Fitting a small helical binder to a bacterial response regulator

How do you get a small protein to hold on to a surface that is greasy in the middle and polar around the edges? That is the problem posed by this site on a response regulator from Burkholderiaceae. Its helices expose valine, leucine, phenylalanine and methionine, interspersed with serines, while the neighboring loops contribute prolines and charged side chains. A binder has to cover the nonpolar part and still get along with the rim.

Here is the target, which may be one domain of the full protein: MDKRSHDMRTERCEIWNSRTAALAGPRRVLIVHSESSVGESFALLLAMRGFEAVQVGDARRALQMAARWRPQVLFVDTLIGDTRDHALARQLREALAQDGSEVDAALLVALAADARRDPRDVLYEAGYDGFCRRPCPVWWIYDVLKCFYTP

And here is our starting design, a 63-residue minibinder: MKQKELAKQMAEAYRYYKNLLDSGKIKDEEGREWAELFVEELEEVIKEYAKENGDDEFLKLMQ

In silico complex, binder last:
Amino acid sequence: MDKRSHDMRTERCEIWNSRTAALAGPRRVLIVHSESSVGESFALLLAMRGFEAVQVGDARRALQMAARWRPQVLFVDTLIGDTRDHALARQLREALAQDGSEVDAALLVALAADARRDPRDVLYEAGYDGFCRRPCPVWWIYDVLKCFYTP
Amino acid sequence: MKQKELAKQMAEAYRYYKNLLDSGKIKDEEGREWAELFVEELEEVIKEYAKENGDDEFLKLMQ
Repeated sequence: MDKRSHDMRTERCEIWNSRTAALAGPRRVLIVHSESSVGESFALLLAMRGFEAVQVGDARRALQMAARWRPQVLFVDTLIGDTRDHALARQLREALAQDGSEVDAALLVALAADARRDPRDVLYEAGYDGFCRRPCPVWWIYDVLKCFYTP
Repeated sequence: MKQKELAKQMAEAYRYYKNLLDSGKIKDEEGREWAELFVEELEEVIKEYAKENGDDEFLKLMQ
């Protein structure tokens, strides 16, 4: 049995728009995090698991990577960009959609603050597919990736 | 990137977070929680790598 509490798991971490990778290919994961040591450590752990993981520290680089590198899963620290309206999530969606392919819909996950600062409904309306409250358990990150890349 | 190079980078990250925890220079509770999480996860992966590739060589990377 999973040791995660049903209610606590829902409050801390959730995916409400499940997606799956459309085709086999490189497993590109973008980590957008304000503290480079945290983002780089996640990227290292993911690289050992066979993912192509890259960390960027600001919104401009995140948008460039979305447009050019085309990550399939993005974990985005909500402290990056304007923290009140989460505009970066919408901008990332737009950058990812520029090639017009509907089959390449990327998974966008917020690395969120507590529920008062980053309420679930606000994250949903901003365009995230889910969230995890910081600090995010690595096992949950692995589970998200496993679900996305499983055939 | 080769797995040996990744292992070296993980050992550097492990030492970084371990030093932060041991020195008490962490500024807030979230930072402490990240450091504790990464020390645990990195140590586990480093130990698996060392077991597969020779304990003595890899344990020196953690020093």

All the structures here are computed, and changes in binding are judged from those predictions, with nothing measured at the bench.

The binder meets the target with two helices. The first lies along the target's helical stretch from Ser37 to Met48. The second also covers that stretch and reaches the loop from Arg134 to Pro137. At each step we mutate the working design, the best so far, and compare the result with it.

We begin with Gln9 to Met together with Phe38 to Tyr, and the pair scores far below the starting design. Binder Gln9 rests on target Leu44, while binder Phe38 sits among the target's Val38, Ser41, Phe42 and Leu45. The variant has no reliably predicted binding mode. Burying a hydroxyl in that mostly nonpolar spot could be costly, but we cannot separate the two mutations.

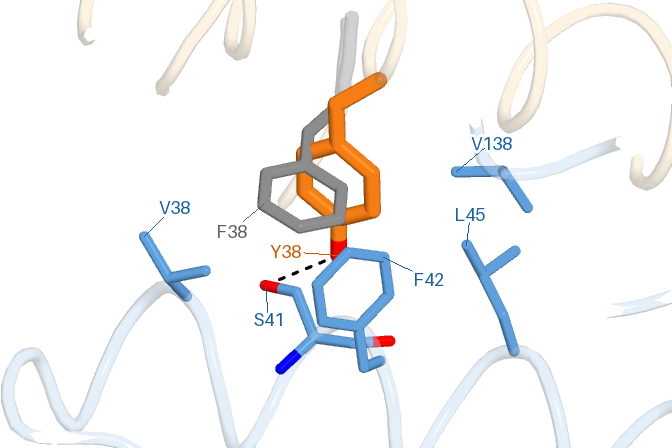
Phe38 to Tyr near target Val38, Ser41, Phe42, Leu45 and Val138, with the old side chain gray, the new one orange and the target's residues blue. Only one of the repeated predictions is pictured each time, with dashes for its possible hydrogen bonds; the text follows the consensus of the predictions, so the two can differ.

Next come Glu30 to Asn and Val45 to Ala, which together are computed to be unfavorable. Binder Glu30 forms a salt bridge with target Arg134, and binder Val45 touches target Met48. The variant gives up both a charge and some nonpolar bulk, and its placement becomes uncertain. Either loss might be responsible.

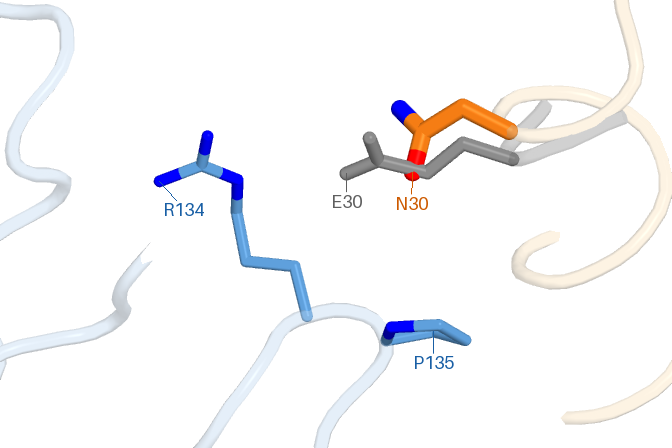
Glu30 to Asn, with target Arg134 and Pro135.

Now take Leu37 to Phe, which is predicted to boost binding. The leucine, on the binder's second helix, touches target Val138, whereas the phenylalanine lies against Pro135, Cys136 and Pro137. Aromatic faces pair well with proline rings, a likely source of the gain. Binder Phe38 also picks up target Val138, and binder Glu41 gains a hydrogen bond to target Tyr142. Phe37 enters the working design.

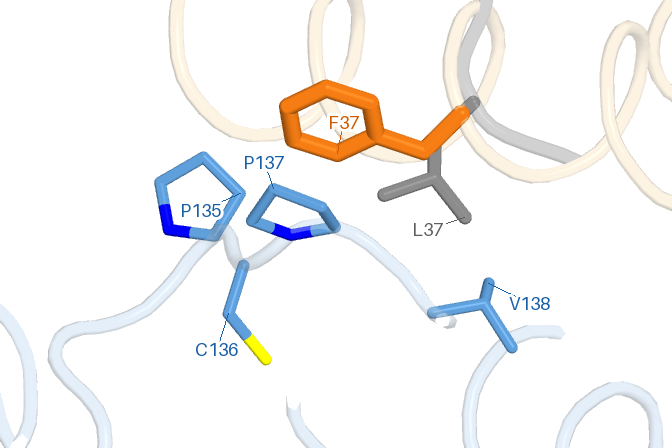
Leu37 to Phe, with target Pro135, Cys136, Pro137 and Val138.

Changing Tyr49 to Phe leaves predicted binding about where it is. Either ring touches target Met48, so the hydroxyl seems to add little. Elsewhere, binder Met10 loses touch with target Leu44 and binder Tyr17 drops a hydrogen bond to target Ser41, at no evident cost. We keep the tyrosine.

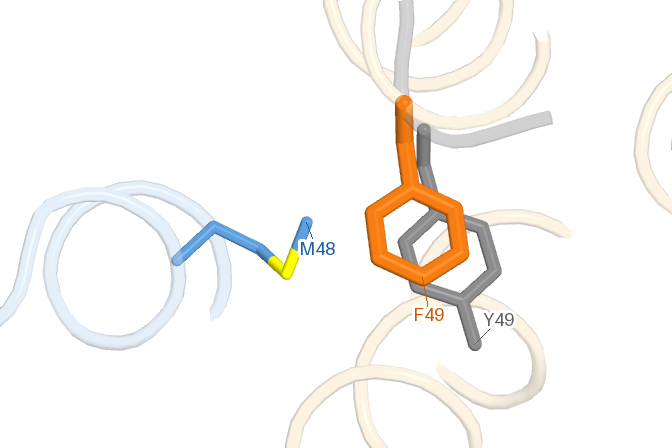
Tyr49 to Phe, with target Met48.

On the first helix, Met10 to Leu scores level with the working design. Both side chains reach target Leu44 and Met48, as you might expect of nonpolar residues so similar in size. Methionine stays.

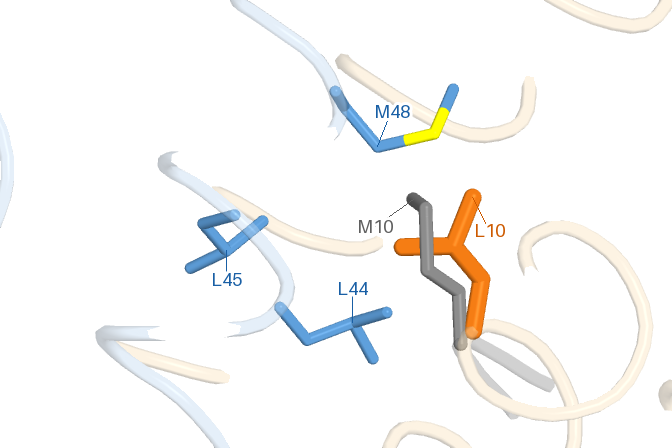
Met10 to Leu, with target Leu44, Leu45 and Met48.

For Phe38 to Pro, the predicted effect is strongly negative. The phenylalanine now spans target Val38, Ser41, Phe42, Leu45 and Val138, and with proline no dependable complex emerges. Proline probably fails to fill that space, and it lacks the backbone amide hydrogen that the middle of a helix needs.

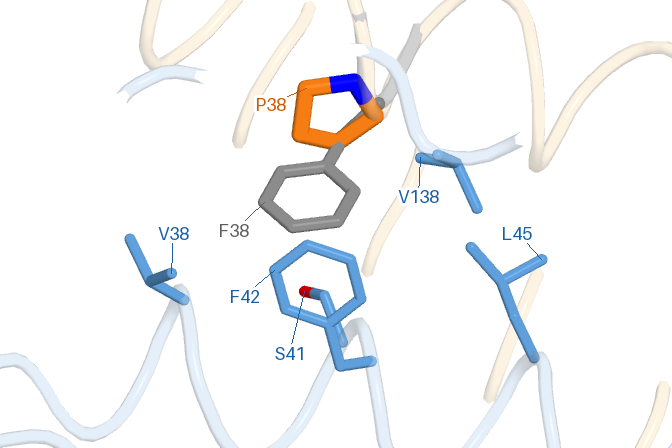
Phe38 to Pro, with the variant laid onto the earlier design's pose beside target Val38, Ser41, Phe42, Leu45 and Val138.

Tyr17 to Ala is expected to reduce affinity sharply. This tyrosine, on the binder's first helix, lies against target Ser37 and hydrogen bonds to Ser37, Ser41 and the backbone of Ser37 and Val38. The alanine variant cannot be placed with confidence. Since ring and hydroxyl go together, this step cannot tell us which matters.

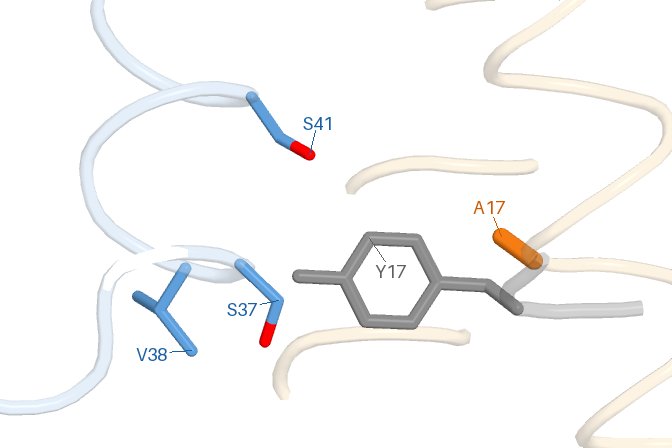
Tyr17 to Ala, with target Ser37, Val38 and Ser41.

Returning to the binder's position 10, Met10 to Phe scores below the working design. The ring retains target Leu44 and Met48 and adds Leu45, but binder Leu6 loses its contact with Met48. Perhaps a rigid ring crowds its neighbor where methionine and leucine do not. Notice that touching more of the target need not help.

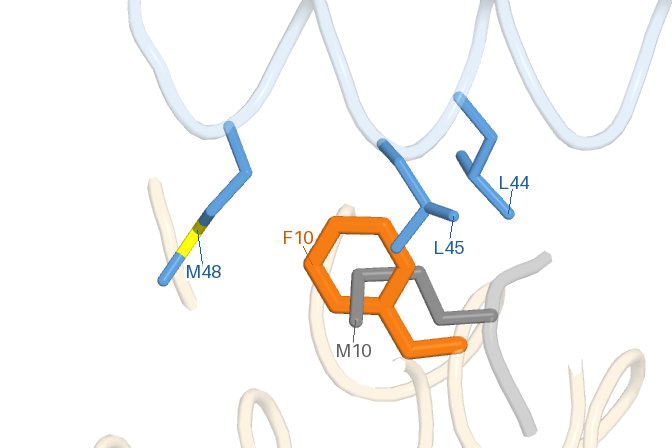
Met10 to Phe, with target Leu44, Leu45 and Met48.

Val45 to Phe is predicted to diminish binding. The binder's valine touches both Leu45 and Met48 of the target, while the phenylalanine keeps only Met48. The ring may be too bulky to settle between them, so valine remains.

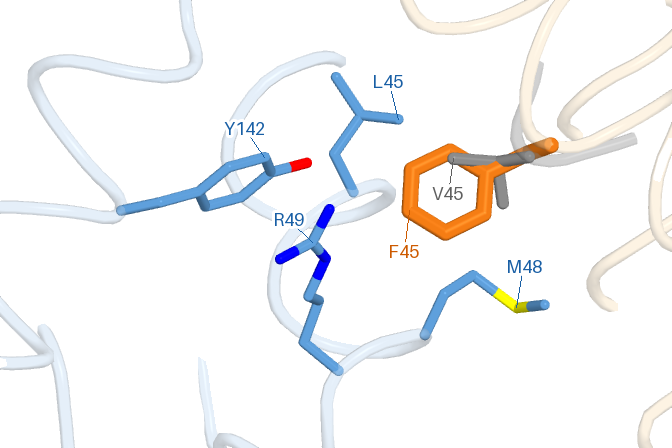
Val45 to Phe, with target Leu45, Met48, Arg49 and Tyr142.

With Phe38 to Trp, the design is computed to be much less favorable. No trustworthy arrangement replaces the phenylalanine's contacts around target Val38, Phe42 and Leu45. Tryptophan is amply hydrophobic, so the likelier trouble is that its double ring exceeds the room available.

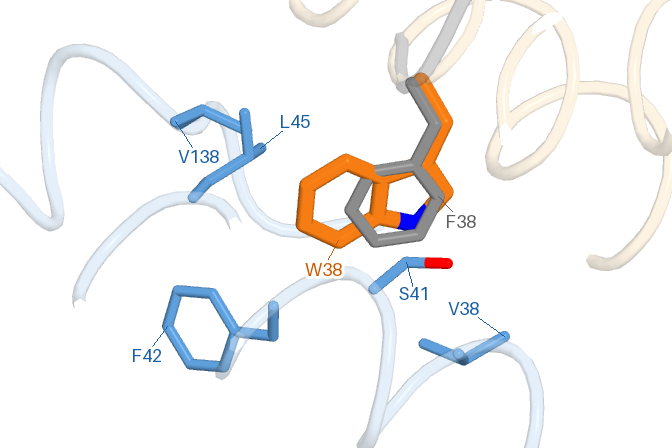
Phe38 to Trp, with target Val38, Ser41, Phe42, Leu45 and Val138.

Tyr17 to Ile scores far below the working design. The tyrosine's contacts around target Ser37 and Ser41 give way to an uncertain pose. Nonpolar bulk alone is apparently not enough, and a branched side chain may lack the reach and flat shape of a ring.

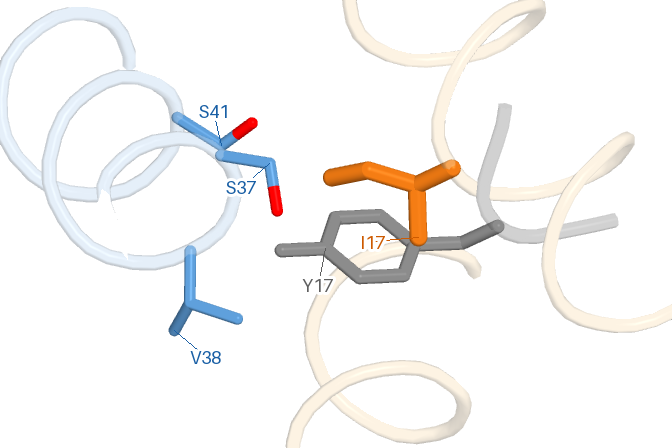
Tyr17 to Ile, with target Ser37, Val38 and Ser41.

Then Glu30 to Ile is predicted to diminish binding greatly. The glutamate pairs with target Arg134 and touches Pro135, and without it the complex is poorly defined. This time the mutation stands alone. Together with the earlier asparagine variant, it suggests that a negative charge suits this edge of the site.

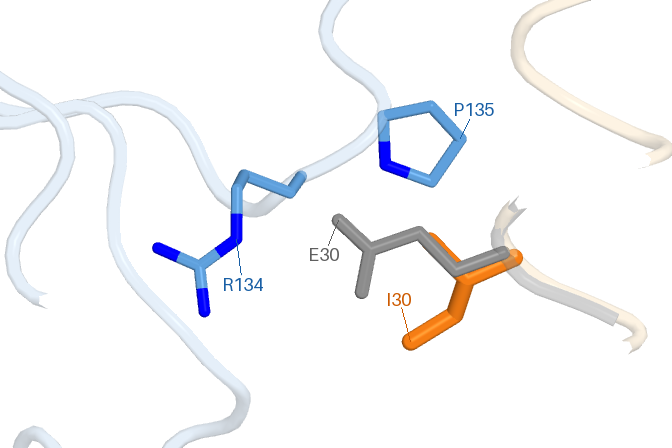
Glu30 to Ile, with target Arg134 and Pro135.

The following step combines Tyr17 to Phe with Trp34 to Glu, and the predicted effect is positive. Binder Phe17 gives up the tyrosine's hydrogen bonds and rests on target Ser41. Binder Trp34 had covered target Val38, Phe42, Arg134, Pro135 and Cys136; the glutamate keeps only Val38 and sits near the like charge of target Glu35. Binder Phe37 gains target Trp139 but loses Cys136, and binder Phe38 loses target Val138. These contacts do not explain the gain, and neither mutation can be credited alone. We do learn that position 17 can manage without its hydroxyl in this setting. Both mutations go forward.

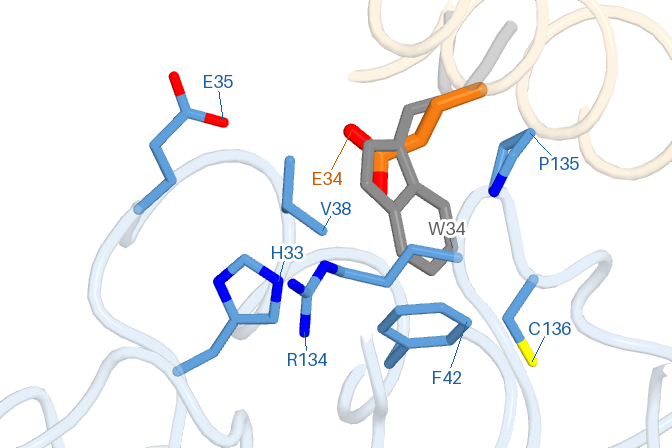
Trp34 to Glu, with target His33, Glu35, Val38, Phe42, Arg134, Pro135 and Cys136.

Gly31 to Phe is expected to enhance affinity. The binder's glycine makes no consistent contact, whereas the ring reaches target Glu35 and Val38. Meanwhile binder Glu34 leaves those two residues for target Pro135, ending the close approach of like charges. The gain may come from the added surface, the eased repulsion, or a steadier helix without glycine. We carry Phe31 forward.

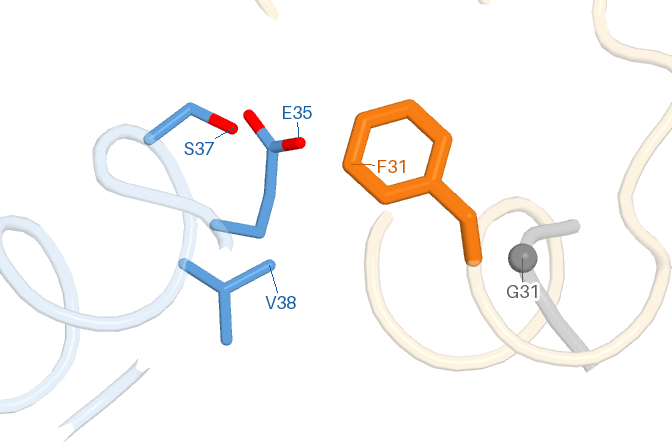
Gly31 to Phe, with target Glu35, Ser37 and Val38.

Now Phe38 to Leu, which scores above the working design. The leucine keeps target Val38, Ser41 and Phe42 and releases Leu45, which binder Val45 picks up. Binder Glu34 gains target Val38 and Cys136, while binder Phe17 loses target Ser41. A more compact side chain may let the second helix sit closer, consistent with the poor showing of the larger rings, though those were tried in earlier backgrounds. Leu38 joins the working design.

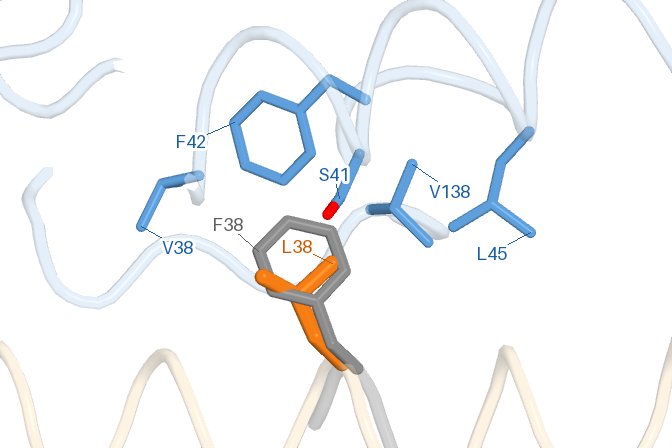
Phe38 to Leu, with target Val38, Ser41, Phe42, Leu45 and Val138.

Val45 to Met is computed to be roughly neutral. The methionine holds target Leu45 but loses Met48, and binder Glu41 gains a salt bridge to target Arg49. Those changes may offset each other, and we retain valine.

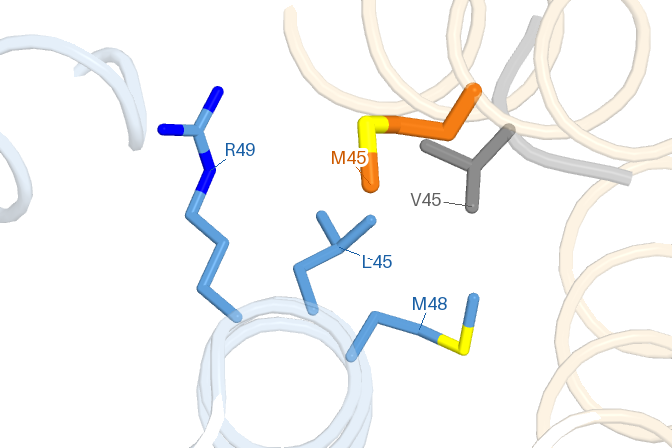
Val45 to Met, with target Leu45, Met48 and Arg49.

Pairing Glu40 to Pro with Val45 to Ala has little predicted effect. Binder Glu40 only grazes target Trp139, and proline makes no lasting contact. The alanine just brushes target Leu45 and Met48, while binder Glu41 trades target Leu45 and Tyr142, hydrogen bond included, for Trp139. The contacts do not tell us why a helix proline and these losses are tolerated. Neither mutation is kept.

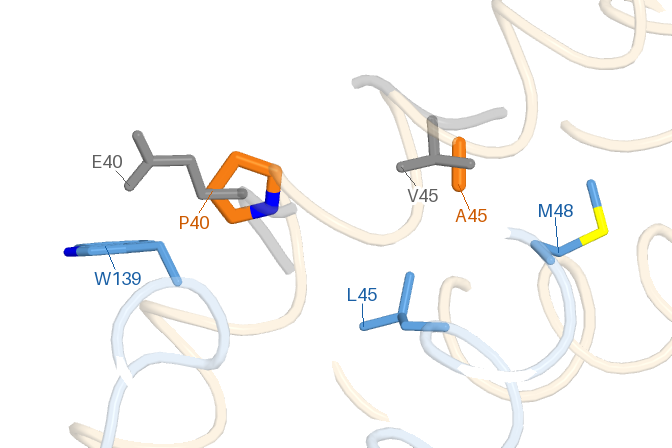
Val45 to Ala and Glu40 to Pro, with target Leu45, Met48 and Trp139.

Phe37 to Tyr scores about the same as the working design. Both rings lie against target Pro135, Pro137 and Trp139, so the aromatic face seems to do the work, with or without a hydroxyl. Phenylalanine stays.

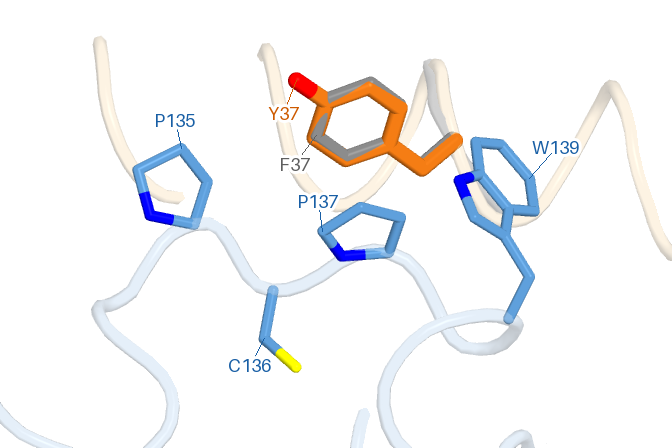
Phe37 to Tyr, with target Pro135, Cys136, Pro137 and Trp139.

Our best design therefore carries Tyr17 to Phe, Gly31 to Phe, Trp34 to Glu, Leu37 to Phe and Phe38 to Leu. It scores far above the start, and its interface is predicted with confidence.

Its sequence is: MKQKELAKQMAEAYRYFKNLLDSGKIKDEEFREEAEFLVEELEEVIKEYAKENGDDEFLKLMQ

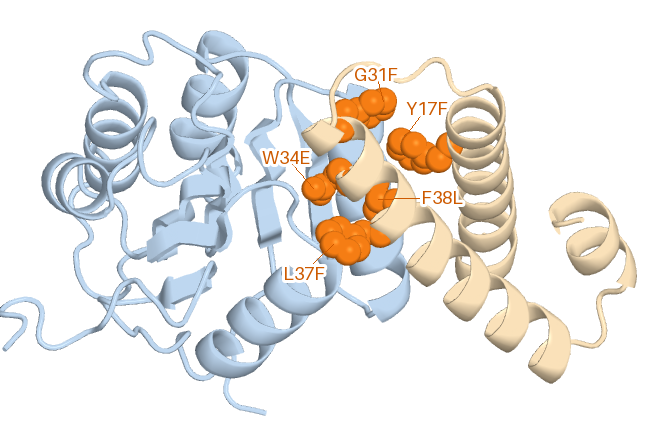
The whole final complex, with the target pale blue, the binder pale orange and the side chains that differ from the start as orange spheres.

So what does this target want from a binder? At the center, the predictions favor leucine at binder position 38, against target Val38, Ser41 and Phe42. Around it they favor aromatic rings: at 17 beside target Ser37 and Val38, at 31 over target Glu35 and Val38, and at 37 on the target's two loop prolines and Trp139. Toward target Leu44, Leu45 and Met48, they favor moderate nonpolar side chains, methionine or leucine at binder position 10 and valine or methionine at 45.

At the rim they favor keeping binder Glu30, although in the final model it touches target Pro135 without the earlier salt bridge. Binder Glu34 hydrogen bonds to the backbone of target Cys136, and binder Glu41 to target Tyr142, but neither was tested alone. The predictions argue against phenylalanine at binder positions 10 and 45, alanine or isoleucine at 17, isoleucine at 30, and proline, tryptophan and possibly tyrosine at 38.